Client: The target is a type II toxin-antitoxin system HigB family toxin from Solidesulfovibrio.

Target sequence: MRVVSKRTLATFWTTHPQAAGPLAAWHDAISSREWKNLAELRQLSRTVDYVGGDRFVFNIAGNKFRLIVKIDFRSQLAFVRFIGTHKEYDGIDNVSSV

Starting binder: MKELEEILLEYAPELYEIFKKIAEKNPGLSFLELVKLFFAEMKEYRGAGVPASFFESLDDLRDLAEDFADAKLEEKRRRQ

Computed backbone of the complex, before any changes:
Amino acid sequence: MRVVSKRTLATFWTTHPQAAGPLAAWHDAISSREWKNLAELRQLSRTVDYVGGDRFVFNIAGNKFRLIVKIDFRSQLAFVRFIGTHKEYDGIDNVSSV
Amino acid sequence: MKELEEILLEYAPELYEIFKKIAEKNPGLSFLELVKLFFAEMKEYRGAGVPASFFESLDDLRDLAEDFADAKLEEKRRRQ
């Protein structure tokens, strides 16, 4: 699955060093194969949650960070829509449209 | 590894047709120049009453095109 983009993740972990290892590991895992549905995504992360609008929320470094991606399973694209702290995530008005 | 054209055809075929027309009219432009021209032309559609899903696809296409541009620059710096 292609992550659009790794640059967005790298910009975040430059200012949040605690995220660098876990986000890089997440990126490597998601990029290593195709994923057909939420059940398969849960093989990567048991806590991944669907929040509507094709958006999926991953926990990164335990509960410290949240990653929201918009996934198109047919084209195998994951668009990074949000990466931030748990506090910043809690401030999002409508996660299904972020 | 899929090329940008293949991804555009799967993800946003209507946007692919517009991009292809722009590329045909501008054969001397670099990839980045074509992407810039494409988004300049697409800006005119924002006021034309098109569905919100079109603009979401346009933003995704911009992000995808920038990601391809980054990958091409990285590939150029590496030896095969």

Consultant: All structures and binding effects here are model predictions, not experimental findings.

Client: The first round puts lysine in place of the binder's Val50, a loop residue with no steady target contact. Which direction does affinity move?

Consultant: Upward, in the prediction, so this becomes the parent for the next change. Lys50 makes no lasting contact either, leaving the gain unexplained.

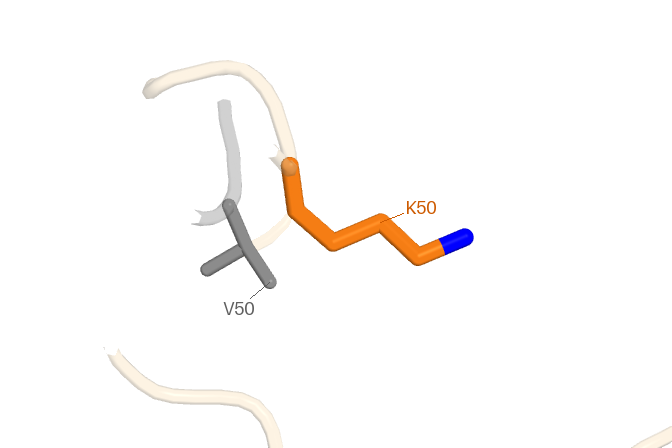
Lysine in place of binder Val50, with no target residue near enough to draw; close-ups show old side chains gray, new ones orange and target residues blue. Only one of the repeated predictions is pictured each time, with dashes for its possible hydrogen bonds; only those that persist from model to model count as bonds in the text.

Client: Predict the shift with lysine in place of Leu9, in helix 1, which has no stable target contact.

Consultant: Affinity likely rises, and the change is kept. Lys9 also finds no target partner, so contacts offer no reason.

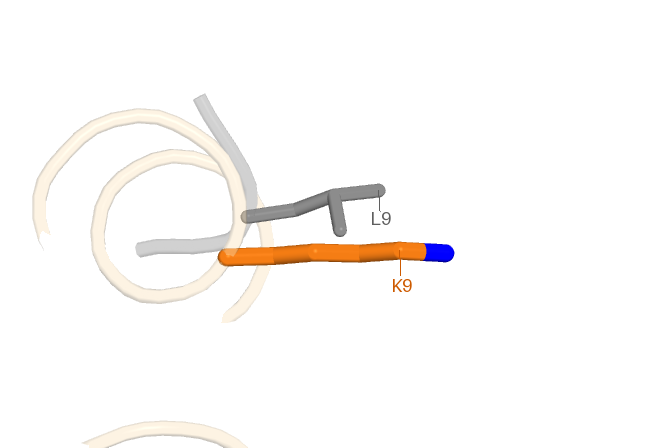
Lysine in place of binder Leu9, with no target residue nearby.

Client: Tyr11 hydrogen-bonds to target Lys70 and lies against Asp72, Ser75, Leu77 and Phe79. True or false: lysine in its place would outperform the parent.

Consultant: False, it is predicted to underperform badly. Lys11 forms a salt bridge with target Asp72, but binder Asp60 loses target Lys70 and Phe79, while binder Phe54 moves in. A charge pair apparently cannot replace the ring's broad contact.

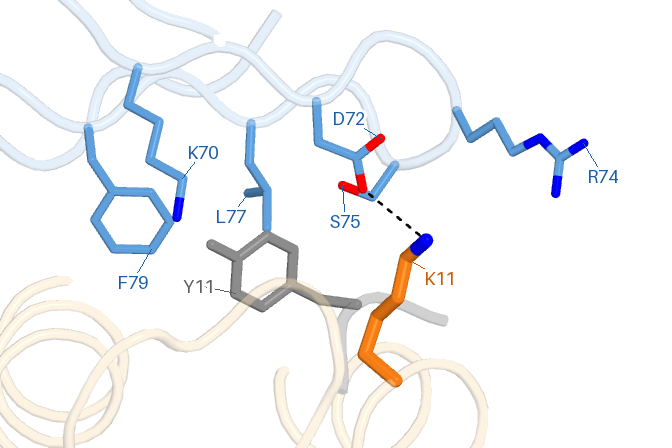
Lysine in place of binder Tyr11, near target Lys70, Asp72, Leu77 and Phe79.

Client: Next come valine in place of Glu10, valine in place of Leu61 and glutamine in place of Ala71. Only Glu10 touches the target, at Ser75 and through a backbone hydrogen bond with Arg74. Which way does affinity go?

Consultant: Upward, as modelled, and all three carry forward. Val10 rests against target Arg74 and Ser75, Gln71 hydrogen-bonds to target Arg2, and Val61 makes no steady contact. Either new interaction may help, but neither is tested alone.

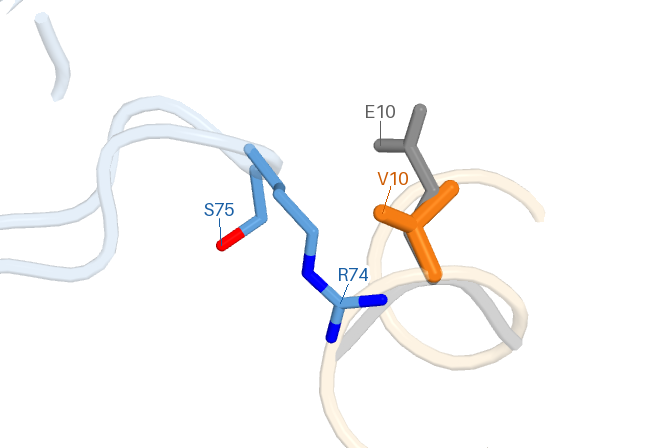
Valine in place of binder Glu10, beside target Arg74 and Ser75.

Client: Predict the effect of glutamate in place of that Val10, with alanine in place of Leu34 and aspartate in place of Leu58, two helical residues without target partners.

Consultant: Affinity likely drops sharply, so the parent stays. The binder shifts, none of the new residues holds a contact, and Tyr11 loses target Lys70. Earlier parents tolerated Glu10, so losing the leucines may disturb the binder's fold.

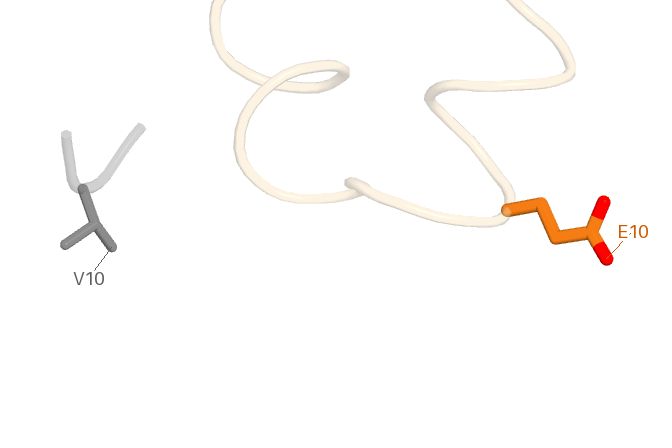
Glutamate in place of binder Val10, with the old binder overlaid on the new pose and no target residue nearby.

Client: Now leucine in place of Tyr11, glycine in place of Asp60 and tyrosine in place of Gln71. Besides the Tyr11 and Gln71 contacts, Asp60 bridges to target Lys70 and Arg81 and touches Phe79. True or false: this beats the parent.

Consultant: False, it is expected to fall far short, with no reliable placement on the target. Losing the ring and the acid could both matter, and glycine tends to destabilize helices.

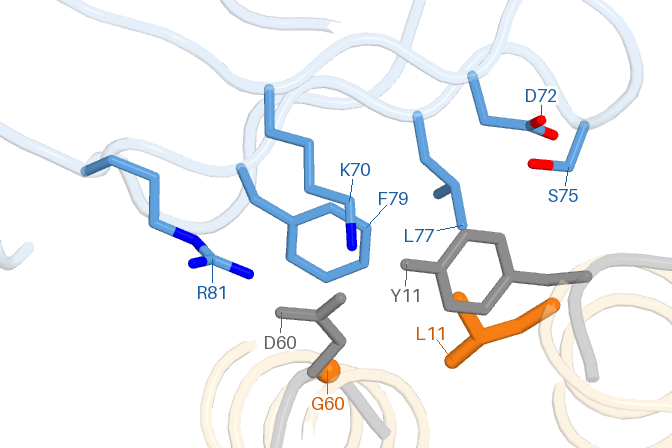
Leucine and glycine in place of binder Tyr11 and Asp60, overlaid on the parent's pose near target Lys70, Phe79 and Arg81.

Client: In helix 4, Leu64 touches target Leu77 and Asp70 pairs with target Arg7. Where does affinity move with arginine in place of Leu64 and histidine in place of Asp70?

Consultant: Steeply downward in the prediction, and the binding arrangement becomes uncertain. Arginine probably suits the greasy leucine contact poorly, and histidine gives up the negative charge.

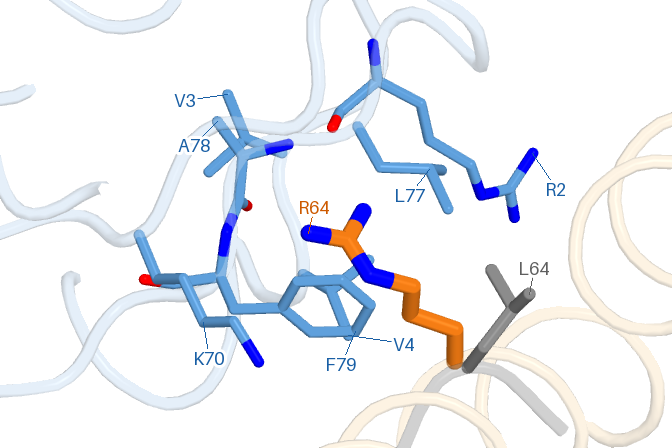
Arginine in place of binder Leu64, overlaid on the parent's pose near target Val4, Leu77 and Phe79.

Client: Predict the shift with methionine in place of Ile7, lysine in place of Asp63 and alanine in place of Leu64. Ile7 and Leu64 both contact target Leu77, while Asp63 just grazes target Val4.

Consultant: Affinity likely falls a long way, and no dependable pose emerges. Alanine may leave a gap, and lysine adds positive charge toward a basic surface, but blame cannot be separated.

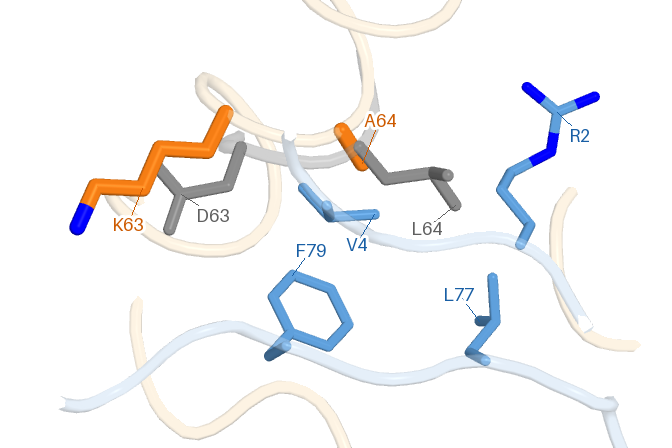
Alanine and lysine in place of binder Leu64 and Asp63, near target Val4, Leu77 and Phe79.

Client: Glu56 forms salt bridges with target Arg55, Lys70 and Arg81. True or false: tyrosine in its place would do better.

Consultant: False, predicted binding is much weaker. Tyr56 instead hydrogen-bonds to target Asp72 and Ser75 and lies against Leu77 and Phe79, while binder Ile7 and Tyr11 lose contacts. The acid seems to anchor the binder at that basic cluster.

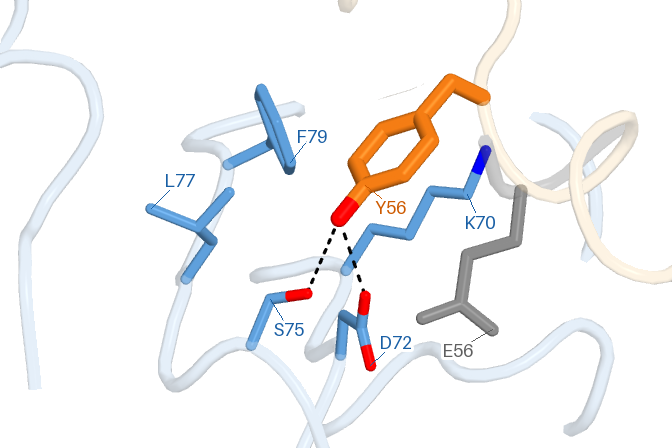
Tyrosine in place of binder Glu56, with the old binder overlaid on the new pose, near target Asp72, Ser75, Leu77 and Phe79.

Client: Which direction with tryptophan in place of Leu64, next to target Leu77, and glutamate in place of Phe68, which leans on target Arg2?

Consultant: Far downward, as computed, without a trustworthy pose. Tryptophan may be too bulky, or glutamate may sacrifice useful ring contact.

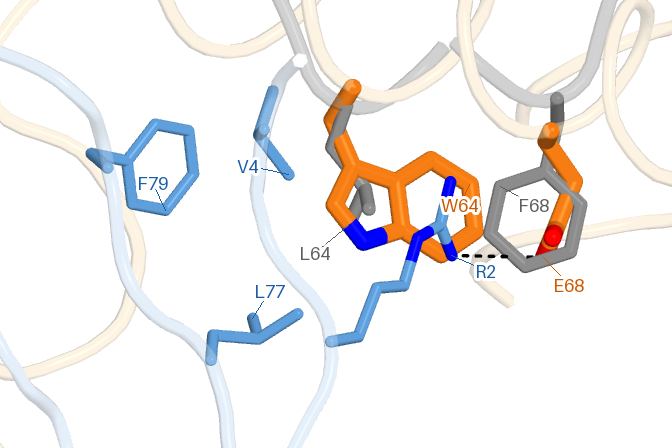
Tryptophan and glutamate in place of binder Leu64 and Phe68, near target Arg2 and Leu77.

Client: Predict the effect of glutamate alone in place of Asp63, the residue grazing target Val4.

Consultant: Affinity likely drops greatly. Glu63 only brushes target Val4 and Phe79, yet the interface rearranges: binder Phe54 engages target Lys70, Tyr11 loses its hydrogen bond there, and Val10 leaves target Arg74 and Ser75. The extra length may matter, though local contacts hardly explain it.

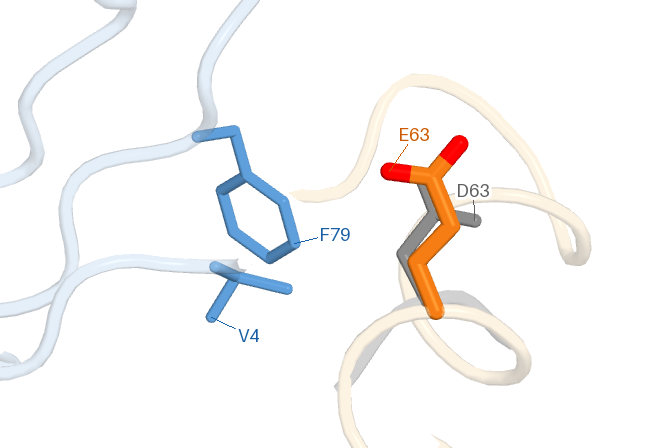
Glutamate in place of binder Asp63, near target Val4 and Phe79.

Client: True or false: that same change, plus arginine in place of Asp70, the partner of target Arg7, would outperform the parent.

Consultant: False, it is predicted to trail far behind, with the same rearrangement. Arg70 puts like charge beside target Arg7, but Glu63 is already costly alone, so repulsion's share is unclear.

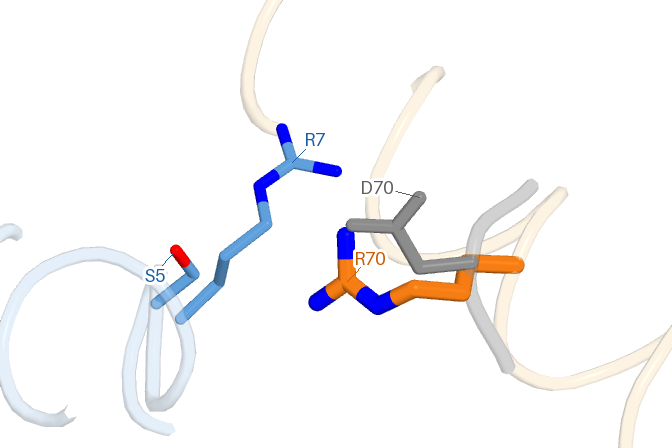
Arginine in place of binder Asp70, near target Ser5 and Arg7.

Client: And which direction with just serine in place of Asp70?

Consultant: Strongly downward, in the model. Ser70 hydrogen-bonds to target Arg7, but again Val10 lets go and Phe54 moves in. A neutral hydrogen bond seems a poor substitute for the salt bridge.

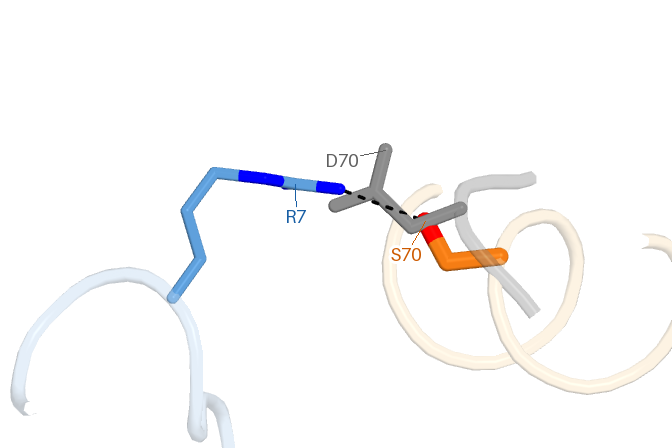
Serine in place of binder Asp70, beside target Arg7.

Client: Asp67 forms a salt bridge with target Arg2. Predict the shift with tyrosine in its place and glutamate in place of Asp70.

Consultant: Affinity likely falls steeply. Tyr67 lies along target Arg2, Val3 and Val4, and Glu70 keeps the Arg7 bridge, but the Phe54 arrangement returns. Either the lost charge or the longer acid could be responsible.

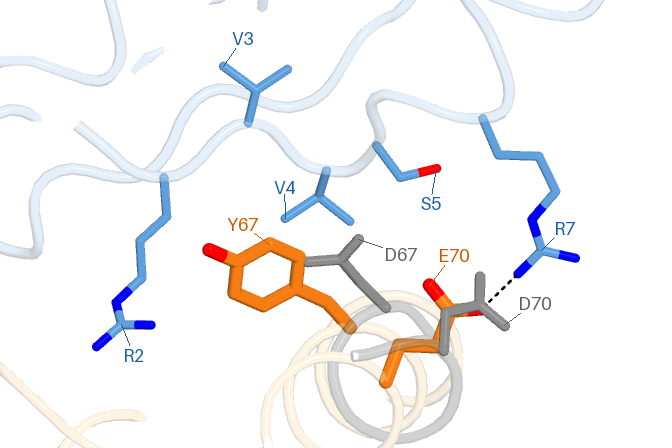
Tyrosine and glutamate in place of binder Asp67 and Asp70, near target Arg2, Val4 and Arg7.

Client: True or false: serine in place of Asp60 and phenylalanine in place of Asp67, the partners of target Lys70, Arg81 and Arg2, would improve binding.

Consultant: False, computed binding is far poorer and the pose unresolved. Removing both acids probably leaves those positive charges unmatched.

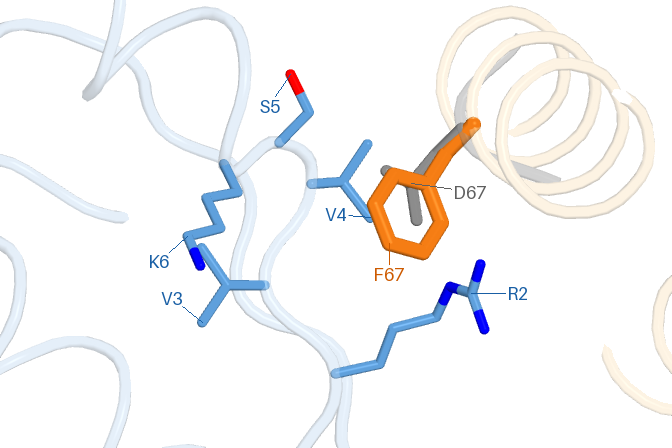
Phenylalanine in place of binder Asp67, overlaid on the parent's pose near target Arg2, Val4 and Ser5.

Client: Where does affinity go with alanine in place of Glu56, glutamine in place of Asp63 and isoleucine in place of Asp67? Those acids meet the target's basic cluster, Val4 and Arg2, respectively.

Consultant: Far downward, by prediction. Ala56 holds no contact, Gln63 and Ile67 meet target Val4, and binder Phe68 and Gln71 lose target Arg2, which pairs with binder Glu3 instead. The added contacts apparently cannot repay the lost salt bridges.

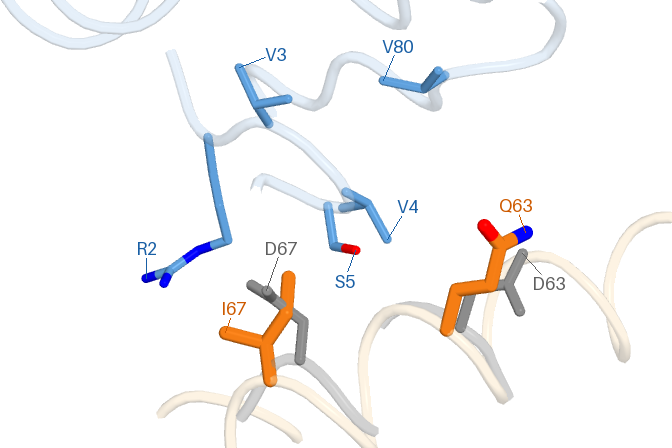
Isoleucine and glutamine in place of binder Asp67 and Asp63, near target Arg2, Val4 and Ser5.

Client: Predict the effect of phenylalanine in place of Leu4, which has no steady target contact, and arginine in place of Gln71, which hydrogen-bonds to target Arg2.

Consultant: Affinity likely rises, making this the parent. Arg71 lies against target Arg2 despite their like charges and hydrogen-bonds to the backbone of target Val3. That bond may outweigh the repulsion, though Phe4, still without a target partner, could contribute indirectly.

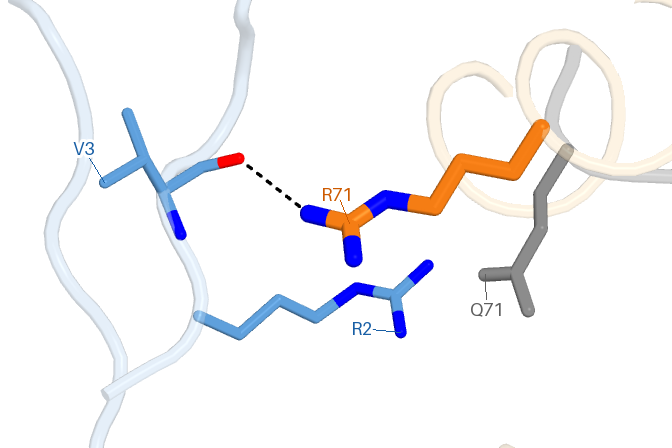
Arginine in place of binder Gln71, beside target Arg2 and Val3.

Client: True or false: leucine in place of Asp63, at the fringe of target Val4, would outperform this parent.

Consultant: False, it is expected to do much worse. Leu63 only skims target Val4 and Phe79, while Val10 disengages and Tyr11 trades its hydrogen bond to target Lys70 for Asp72 and Ser75. As with glutamate, extra bulk may unsettle the fit.

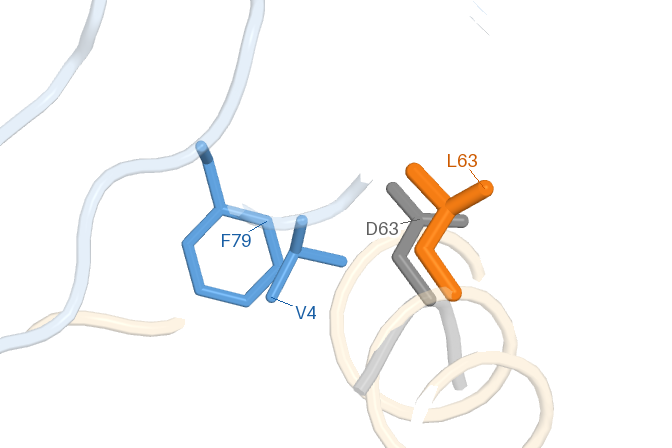
Leucine in place of binder Asp63, near target Val4 and Phe79.

Client: Which direction with tyrosine in place of Phe68, against target Arg2, and glutamate in place of Asp70, paired with target Arg7?

Consultant: Sharply downward, as predicted. Both local contacts survive, but Phe54 again moves in as Val10 detaches. Both variants with Glu70 behave this way, hinting that length matters, though it is never tested alone.

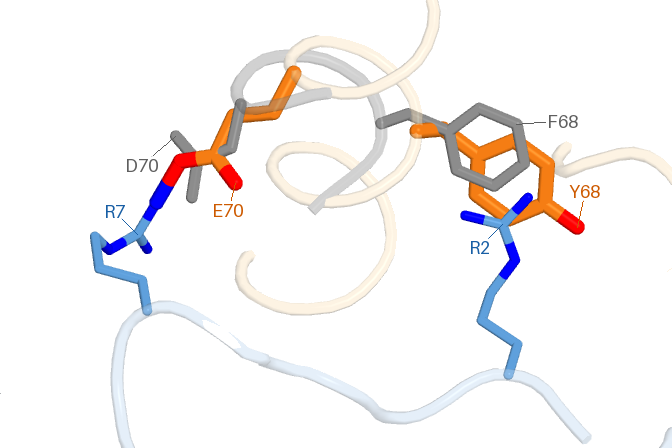
Glutamate and tyrosine in place of binder Asp70 and Phe68, near target Arg7 and Arg2.

Client: Which design is best overall?

Consultant: The current parent, carrying Phe4, Lys9, Val10, Lys50, Val61 and Arg71. It is predicted to bind far better than the start, with a confidently modelled interface.

Its sequence: MKEFEEILKVYAPELYEIFKKIAEKNPGLSFLELVKLFFAEMKEYRGAGKPASFFESLDDVRDLAEDFADRKLEEKRRRQ

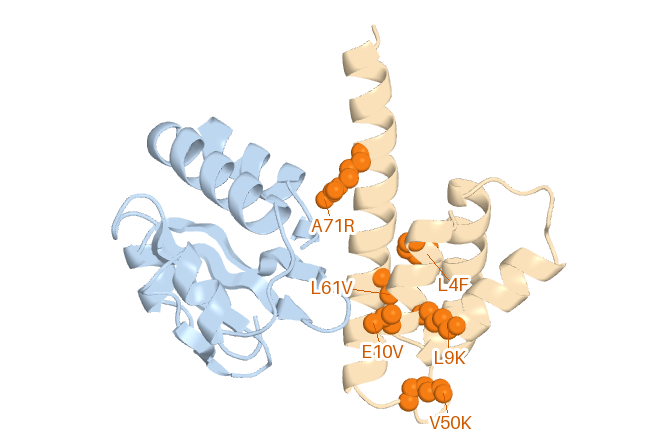
The final complex, with the target pale blue, the binder pale orange and side chains differing from the start as orange spheres.

Client: What does this target want from a binder?

Consultant: The predictions favor acids along helix 4 facing the target's positive charges: Glu56 for Arg55, Lys70 and Arg81, Asp60 for Lys70 and Arg81, Asp67 for Arg2, and Asp70 for Arg7. They also favor covering target Leu77 with binder Ile7, Leu64 and Tyr11, whose hydroxyl can reach target Lys70. At the edges, binder Val10 suits the target's Arg74 and Ser75 loop, while binder Phe68 and Arg71 meet target Arg2. The evidence is clearest for Tyr11, Glu56, Asp63 and Asp70, each changed alone.

They argue against neutralizing the acids, replacing the Tyr11 ring, or enlarging Asp63 despite its slight contact. Changing Leu64, or removing Leu34 and Leu58, also looks risky, though the evidence comes only from combined changes. The predicted gains all involve positions at or beyond the rim, leaving the central contacts in place.